Fitting a nanobody to a Bifidobacterium DUF4176 protein

How do you cover a surface that is both acidic and greasy? That was the problem posed by a site on a DUF4176 domain-containing protein from Bifidobacterium. Its carboxylates and exposed backbone needed water or polar partners, while the methionines and leucines beside them invited burial. The structures and binding outcomes you will meet here were all computed rather than measured.

Here was the target: MKQSEQNSIKSEDTILPLGSVVKTRRDPGTLLVIIARAPLTVMHGTTGYFDYGAVQFPYGMTDPAKIVFFNRQDVTEMVFMGYINAEELSYERRFDEVTKSTSYPHLHL

And here was the starting nanobody: QLQLVESGGGLVQAGGSMRLSCAASRNIRDLQFGWHRQAPGKQRELVAKIFDEQAAAADSVKGRFTISRDNTKNTVYLQMNSLKVEDTAVYYCAAYPRKKVKRYWGQGTQVTVSS

Backbone model:
């Protein structure tokens, strides 16, 4: 048994900063810029939230109806990490607790 | 496969300084790193994060702790100044590969701040 596996703790993804550029499994050829976290949207008649709302790089928000919604588990690569400071780290730390307390369901693709 | 080994912990007087090291088993240029700490009976908390040219410390240690890295030595550091008794904890180095396959943790190093 490898020593690094014995020392590994279950991997958990932290919510990424606004402005991060990512790739997703669903559309691996597209770079997405994260512009929203915990956005509300309607999917199959249900109002709920995703972890992220994003727009296509390099075009940005050309049409609000084309915002792409997805979750941390849908991200396959972080190409660029957005701006971080102490306030951002505090937000990231509390994100799961705050979103779990909402009455809205966590939507999934 | 990535292995992380923390060092530099120990006993220090309140008001003192200490520098932790996290040696990685391979090139680290494509990795995000964090230092976390866990005091007895408490949840593990992130104290500082670094990726590329961006670094930040959590509010609880802002102005006192600084994360940095030396890519030529495959090592990440946590400089801790103005240490307080409440900084007493096991400190863990964590790495987050650019591709989100798995997060890696070291074994931890104990830091004990005495009054």
């Amino acid at each position: 048994m490898k020593q690094s596996e014995q020392n590994s703790i279950k991997s958990e993804d932290t919510i990424l900063p606004l402005g991060s550029v990512v790739k997703t499994r669903r559309d691996p050829g597209t770079l997405l810029v994260i512009i929203a976290r915990a956005p509300l949207t309607v999917m199959h008649g249900t109002t709920g939230y995703f972890d992220y709302g994003a727009v296509q790089f390099p075009y940005g928000m050309t049409d609000p109806a084309k915002i792409v919604f997805f979750n941390r588990q849908d991200v396959t690569e972080m190409v660029f990490m957005g701006y971080i400071n102490a306030e951002e780290l505090s937000y990231e730390r509390r994100f799961d607790e705050v979103t779990k307390s909402t009455s809205y369901p966590h939507l999934h693709l | 496969q990535l292995q992380l080994v923390e060092s530099g912990g120990g006993l220090v007087q309140a008001g003192g300084s200490m520098r932790l090291s996290c040696a990685a088993s391979r090139n680290i240029r494509d990795l995000q790193f964090g230092w976390h700490r866990q005091a007895p009976g408490k949840q593990r908390e992130l104290v500082a994060k670094i990726f590329d040219e961006q670094a930040a410390a959590a509010d609880s240690v802002k102005g006192r702790f600084t994360i940095s890295r030396d890519n030529t030595k495959n090592t990440v550091y946590l400089q801790m100044n103005s240490l307080k008794v409440e900084d007493t904890a096991v400190y863990y180095c964590a790495a987050y590969p650019r591709k989100k396959v798995k997060r890696y943790w070291g074994q931890g190093t104990q830091v004990t701040v005495s009054s």

Numbering ran sequentially along each chain, not by an antibody scheme. At the outset, the binder's CDR2 lay over the target's Met81, Ile84 and Leu89, while CDR3 followed the target strand from Thr76 to Met78 and reached its acidic Glu12 and Asp13. Each mutant was built from, and compared with, the best design so far, which I'll call the parent sequence.

We began with Lys99→Val, Lys100→Arg and Arg103→Phe in CDR3: predicted binding deteriorated. Arg100 preserved the salt bridge to target Asp13, but Val99 only grazed target Glu77, where lysine had rested. Phe103, having no side-chain donor, lost the hydrogen bond to the backbone of target Glu12.

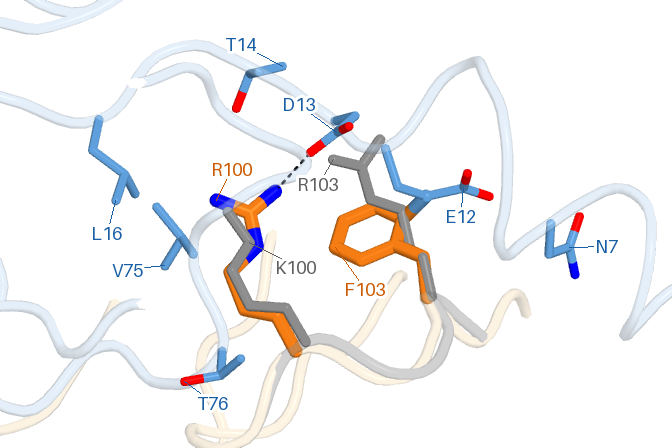
Lys100→Arg and Arg103→Phe near target Glu12, Asp13 and Thr76, with old side chains gray, new ones orange and target residues blue. In every panel, a dashed line is a polar contact in that particular model; the text counts only contacts that most of the models share.

With Lys99→Tyr and Val101→Pro, the parent sequence remained the better predicted binder. Lys99 had leaned on target Glu77, while Val101 had no regular partner. The mutant could not be placed reliably, so contacts offered no explanation.

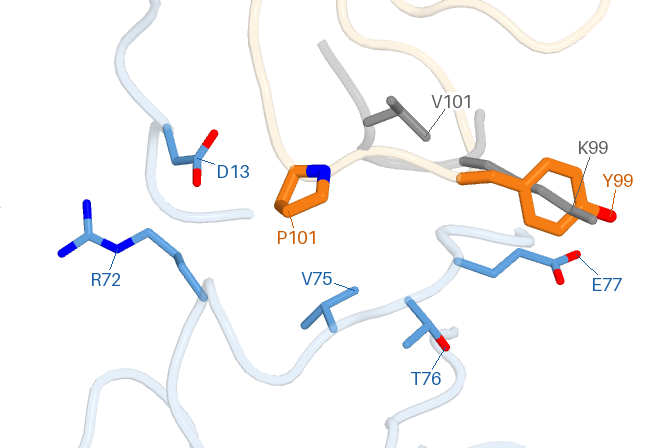
Lys99→Tyr and Val101→Pro beside target Val75, Thr76 and Glu77.

The mutant pairing Gln54→Asn in CDR2 with Lys99→Tyr was predicted to bind less strongly. The shorter amide kept hydrogen bonds to the target backbone at Met81 and Gly82, but not Ile84. The nanobody shifted, Tyr99 settled against target Leu16, Arg72 and Val75, and Lys100 lost its backbone bond to target Thr76.

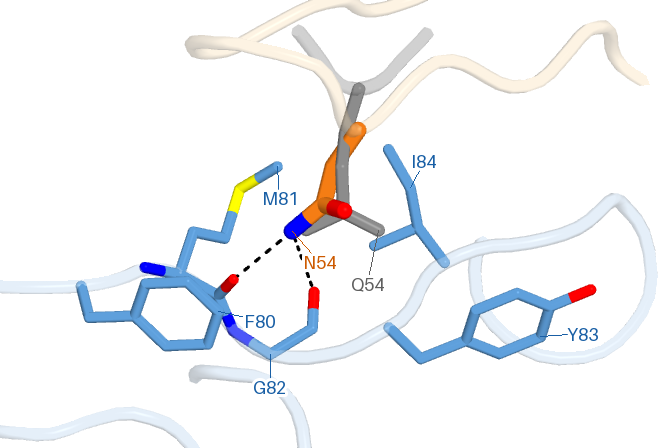
Gln54→Asn beside target Met81, Gly82 and Ile84.

Next came Lys100→Pro and Arg103→Gln: modelled binding weakened. Proline has neither a charge nor a backbone NH, and both the salt bridge to target Asp13 and the backbone bond to target Thr76 vanished. Gln103 merely brushed the target loop where arginine had made a hydrogen bond.

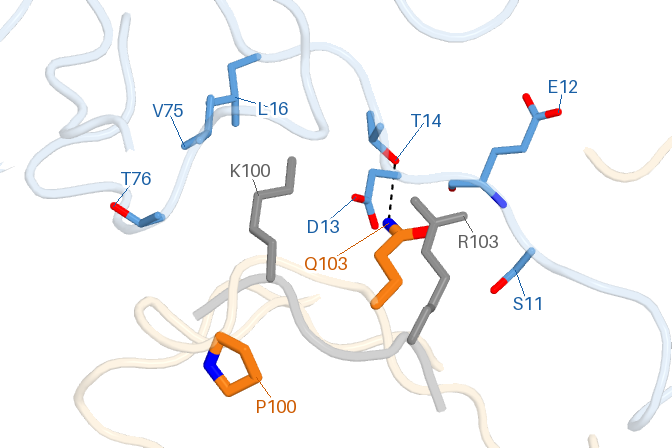
Lys100→Pro and Arg103→Gln near target Glu12, Asp13 and Thr76.

Making Gln54→Val, Ala57→Tyr and Arg103→Ser left the parent sequence far ahead in predicted binding, and no dependable complex emerged. Valine could not supply glutamine's hydrogen bonds, serine lacked arginine's reach, and tyrosine added bulk where alanine had skimmed target Ala86 and Leu89. Any of these might have mattered.

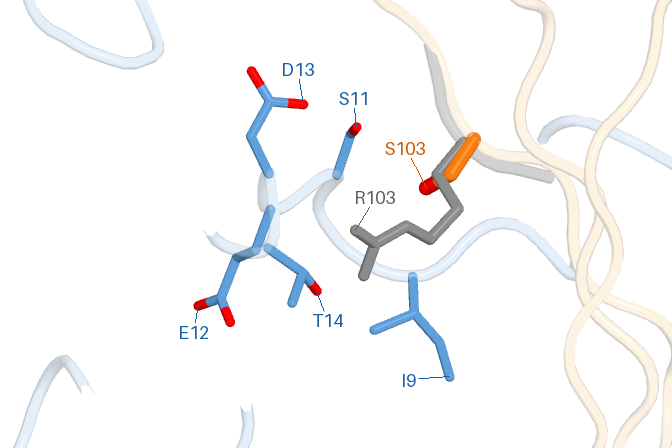
Arg103→Ser near target Ser11 and Glu12, overlaid on the parent's pose.

The CDR2 mutant Phe51→Val, Gln54→Leu and Ala57→Met was expected to bind far less strongly. Its placement was uncertain, but it had given up both the ring that lay on target Met78 and Met81 and the amide that bonded to the neighbouring loop.

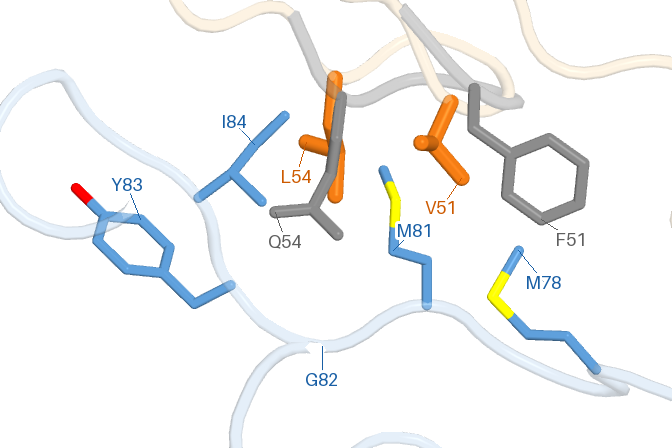
Phe51→Val and Gln54→Leu near target Met78, Met81 and Ile84, overlaid on the parent's pose.

Then Phe51→Tyr and Asp52→Gln: predicted binding improved, and this became the parent sequence. Tyrosine kept a ring against both target methionines, and binder Gln32 now met target Met81. Position 52 had no lasting contact before or after. Removing a negative charge may have suited this acidic site, but the two changes were never separated.

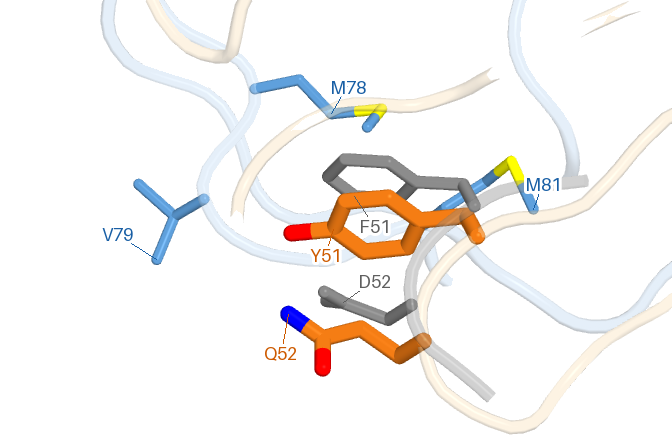
Phe51→Tyr and Asp52→Gln near target Met78, Val79 and Met81.

With Lys49→Asn, Ala56→Arg and Ala58→Pro in CDR2, the parent sequence was much the better predicted binder. Lys49 had laid its chain across target Met81, Ile84 and Leu89 and paired its charge with target Glu92. Ala56 had nestled against the same patch, with Ala58 at its edge. Lost pairing or crowding was plausible, though no reliable structure showed either.

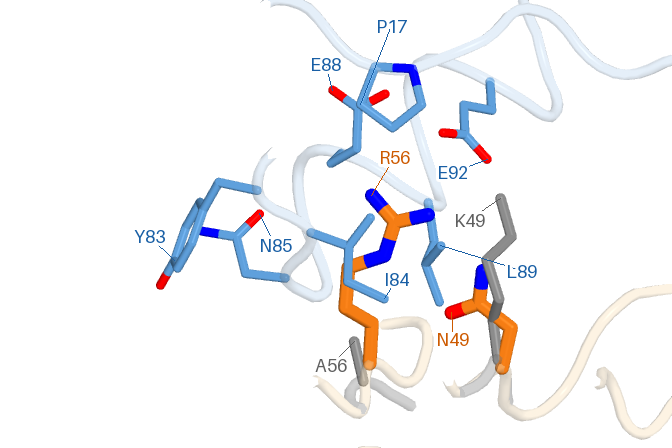
Lys49→Asn and Ala56→Arg near target Ile84, Leu89 and Glu92, overlaid on the parent's pose.

The Lys49→Asp and Arg103→Tyr mutant was computed to bind far more weakly, with no trustworthy placement. In the parent, these residues formed salt bridges to target Glu92 and Asp13, respectively. Both positive charges were gone, and aspartate may have added repulsion.

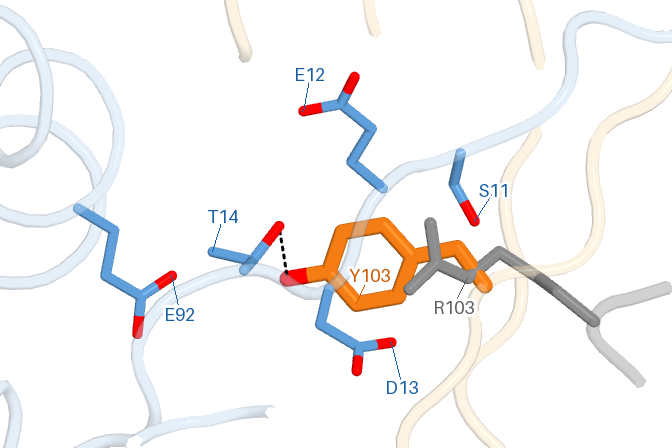
Arg103→Tyr near target Glu12, Asp13 and Thr14.

Back in CDR3, Arg98→Tyr and Arg103→Ser: predicted binding fell. Arg98 had held the target strand through a salt bridge to Glu77 and a backbone bond to Met78. Tyrosine found hydrophobic contacts in a shifted complex but kept neither link, and Ser103 scarcely reached target Glu12.

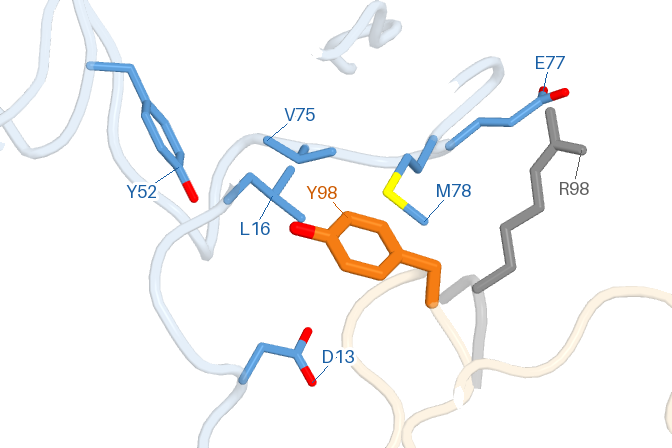
Arg98→Tyr near target Leu16, Glu77 and Met78, with the parent overlaid on the mutant's pose.

Once Val101→Pro and Arg103→Leu went in, the parent sequence was outperformed in predicted binding, and both were carried forward. Where valine had made no steady contact, proline lay along target Val75, Thr76 and Glu77. Leucine gave up arginine's salt bridge but fitted against target Asp13 and Thr14, bonding to Asp13 through its own backbone. Binder Tyr96 also gained contact with target Thr14, Leu16 and Met78, suggesting that the whole loop sat better.

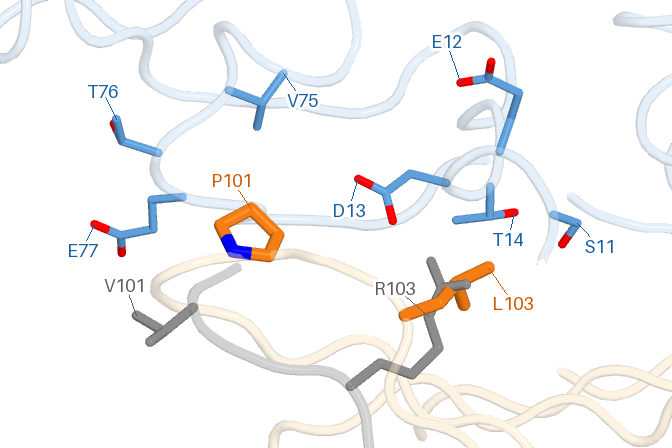
Val101→Pro and Arg103→Leu near target Asp13, Thr14 and Val75 through Glu77.

The mutant combining Gln32→Ser in CDR1 with Gln54→Asn and Lys99→Tyr was predicted to bind more strongly, and became the parent sequence. Ser32 stayed on target Met81 and Tyr99 on target Glu77, while Asn54 touched target Tyr83 and Ile84 without glutamine's hydrogen bonds. Binder Lys49 regained target Met81, and Tyr51 reached target Phe80. Recall that the changes at 54 and 99 had lost together earlier. Perhaps serine made room, or the remodelled CDR3 accommodated them.

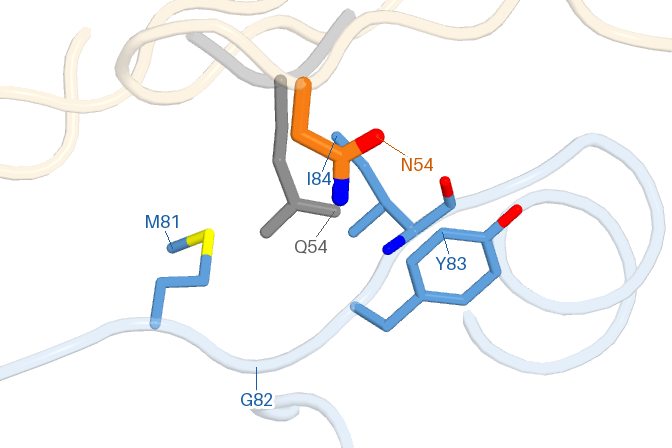
Gln54→Asn beside target Met81, Tyr83 and Ile84.

Arg98→Leu and Pro101→Arg followed: modelled binding deteriorated sharply. Leu98 kept the backbone bond to target Met78 but could not pair with target Glu77. Arg101 gained a salt bridge to target Asp13 while surrendering much of proline's contact with the strand, and the nanobody moved. The new ion pair apparently did not compensate.

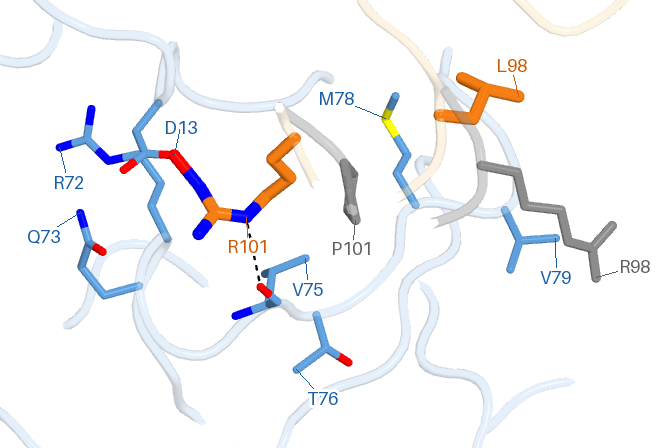
Arg98→Leu and Pro101→Arg near target Asp13, Val75 and Met78.

Introducing Asn54→His, Tyr96→Trp and Arg98→Trp left the parent sequence the better predicted binder by far. Each enlarged a residue already touching the target, and the charge facing target Glu77 disappeared. Without a credible complex, overcrowding remained a guess.

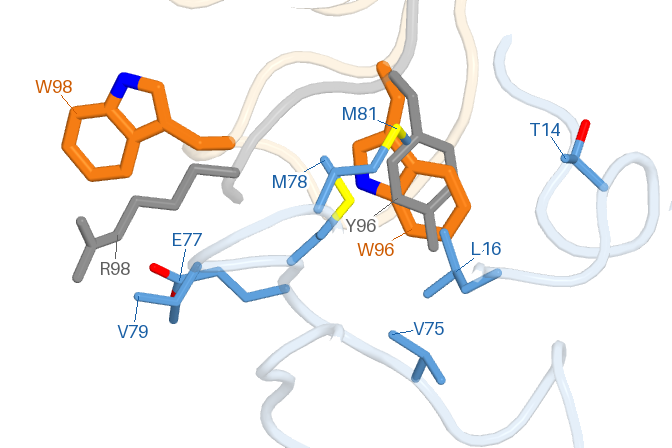
Tyr96→Trp and Arg98→Trp near target Leu16, Glu77 and Met78.

The Ser32→Tyr and Tyr51→Met mutant was expected to bind much less strongly, and its position was unresolved. Both original residues had touched target Met81. A ring at 32 may not have fitted, and flexible methionine may have replaced the flat face of Tyr51 poorly.

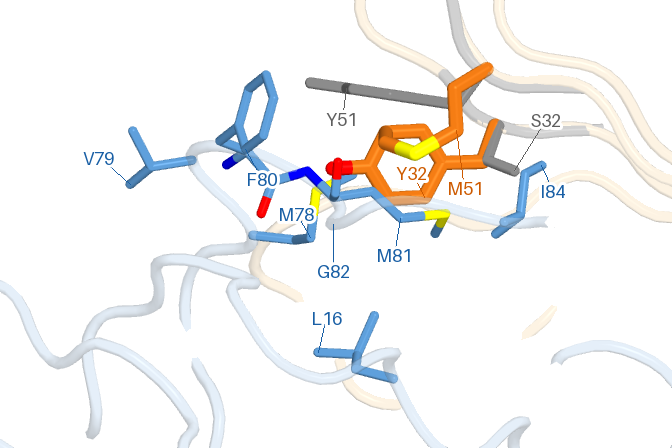
Ser32→Tyr and Tyr51→Met near target Met78, Phe80 and Met81, overlaid on the parent's pose.

Within CDR1, Asp30→Val and Ser32→Thr: predicted binding dropped steeply. Position 30 lost a glancing contact with target Met78, and Thr32 still touched target Met81. Binder Tyr51 came away from target Met78, but these modest differences hardly explained so large a loss.

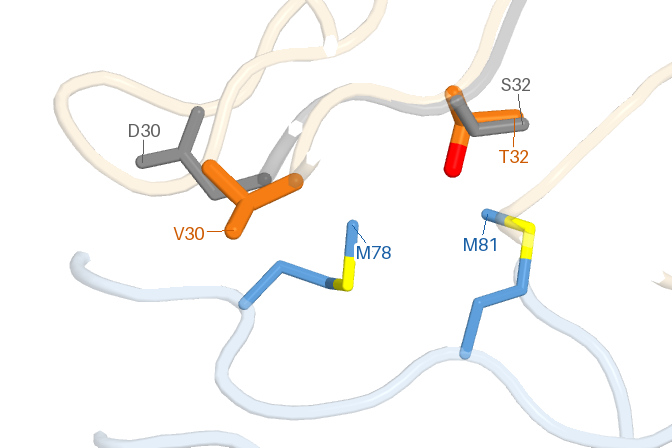
Asp30→Val and Ser32→Thr near target Met78 and Met81.

With Ser32→Lys and Arg98→His, the parent sequence stayed far ahead in computed binding. Lys32 met target Met78 instead of Met81, and His98 made no salt bridge to target Glu77. The complex rearranged, separating binder Tyr51 from target Phe80 and binder Tyr96 from target Thr14.

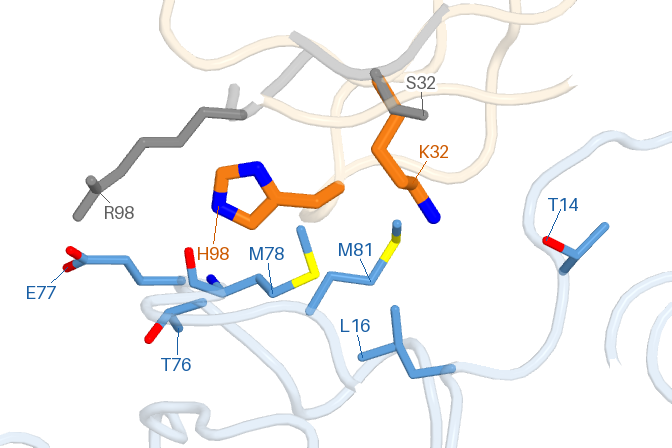
Ser32→Lys and Arg98→His near target Glu77, Met78 and Met81, with the parent overlaid on the mutant's pose.

The Pro101→Tyr and Leu103→Arg mutant was predicted to bind far less strongly. Tyrosine reached target Leu16 and Met78 but left Thr76 and Glu77, and may have displaced binder Tyr96 from that leucine. The restored arginine only skirted target Glu12 and Thr14, recovering none of its earlier bonds.

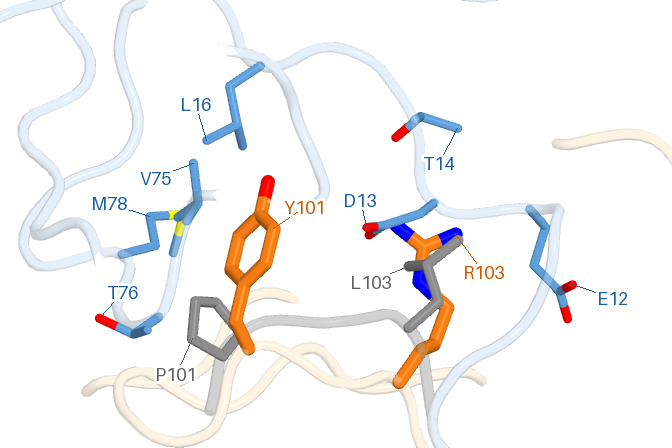
Pro101→Tyr and Leu103→Arg near target Glu12, Thr14, Leu16 and Met78.

Then Lys100→Tyr and Pro101→His: predicted binding worsened greatly. Lys100 had by now been only marginally in contact, and tyrosine found no steady partner. Of proline's contacts, histidine retained only target Val75, while binder Leu103 lost target Thr14, again suggesting a poorly seated loop.

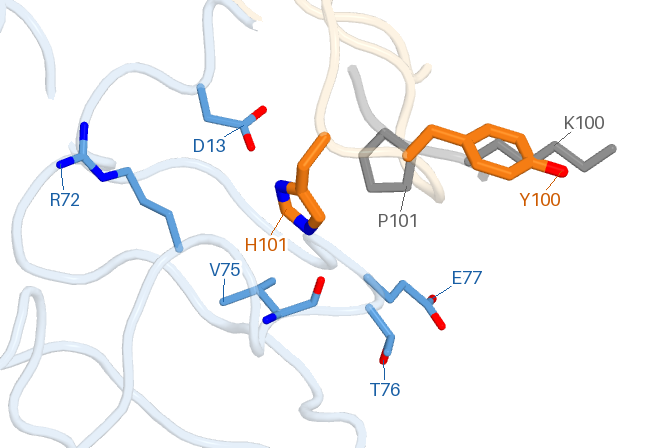
Lys100→Tyr and Pro101→His near target Val75, Thr76 and Glu77, with the parent overlaid on the mutant's pose.

The best design overall therefore carried Gln32→Ser, Phe51→Tyr, Asp52→Gln, Gln54→Asn, Lys99→Tyr, Val101→Pro and Arg103→Leu. It was predicted to bind far better than the starting nanobody, through a confidently modelled interface.

Its sequence was: QLQLVESGGGLVQAGGSMRLSCAASRNIRDLSFGWHRQAPGKQRELVAKIYQENAAAADSVKGRFTISRDNTKNTVYLQMNSLKVEDTAVYYCAAYPRYKPKLYWGQGTQVTVSS

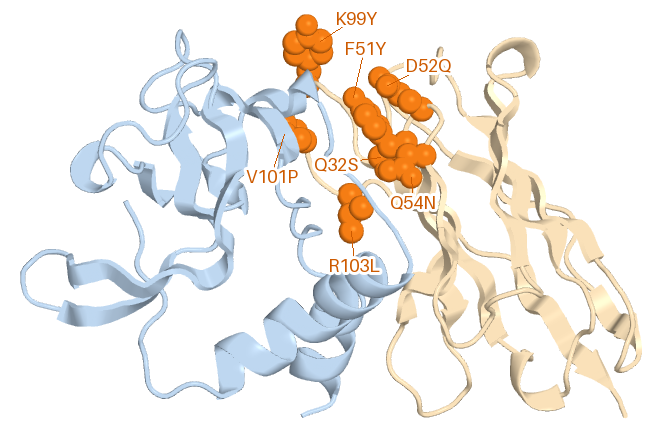
The final complex, with the target pale blue, the binder pale orange and side chains that differ from the start as orange spheres.

So what did this target want? Around its methionines, the predictions favored an aromatic ring at binder position 51 and a small serine at 32. Around its Ile84 and Leu89, they favored a binder with an amide at 54, a small Ala56 and framework Leu46. Binder Lys49 and Arg98 answered the site's mixed chemistry, each lying against the surface while pairing with a glutamate, target Glu92 and Glu77 respectively. Elsewhere in CDR3, the predictions favored close fit: Tyr96 on the hydrophobic patch, Tyr99 and compact Pro101 along the strand, and Leu103 against target Asp13 and Thr14.

Because changes came in groups, these were preferences for combinations; even Tyr99 with Pro101 had lost in the starting background. With that caution, the predictions argued against removing the binder's positive charges at 49 and 98, giving up the ring at 51, putting an aliphatic residue at 54, or replacing Ser32 and Pro101 with anything bulkier.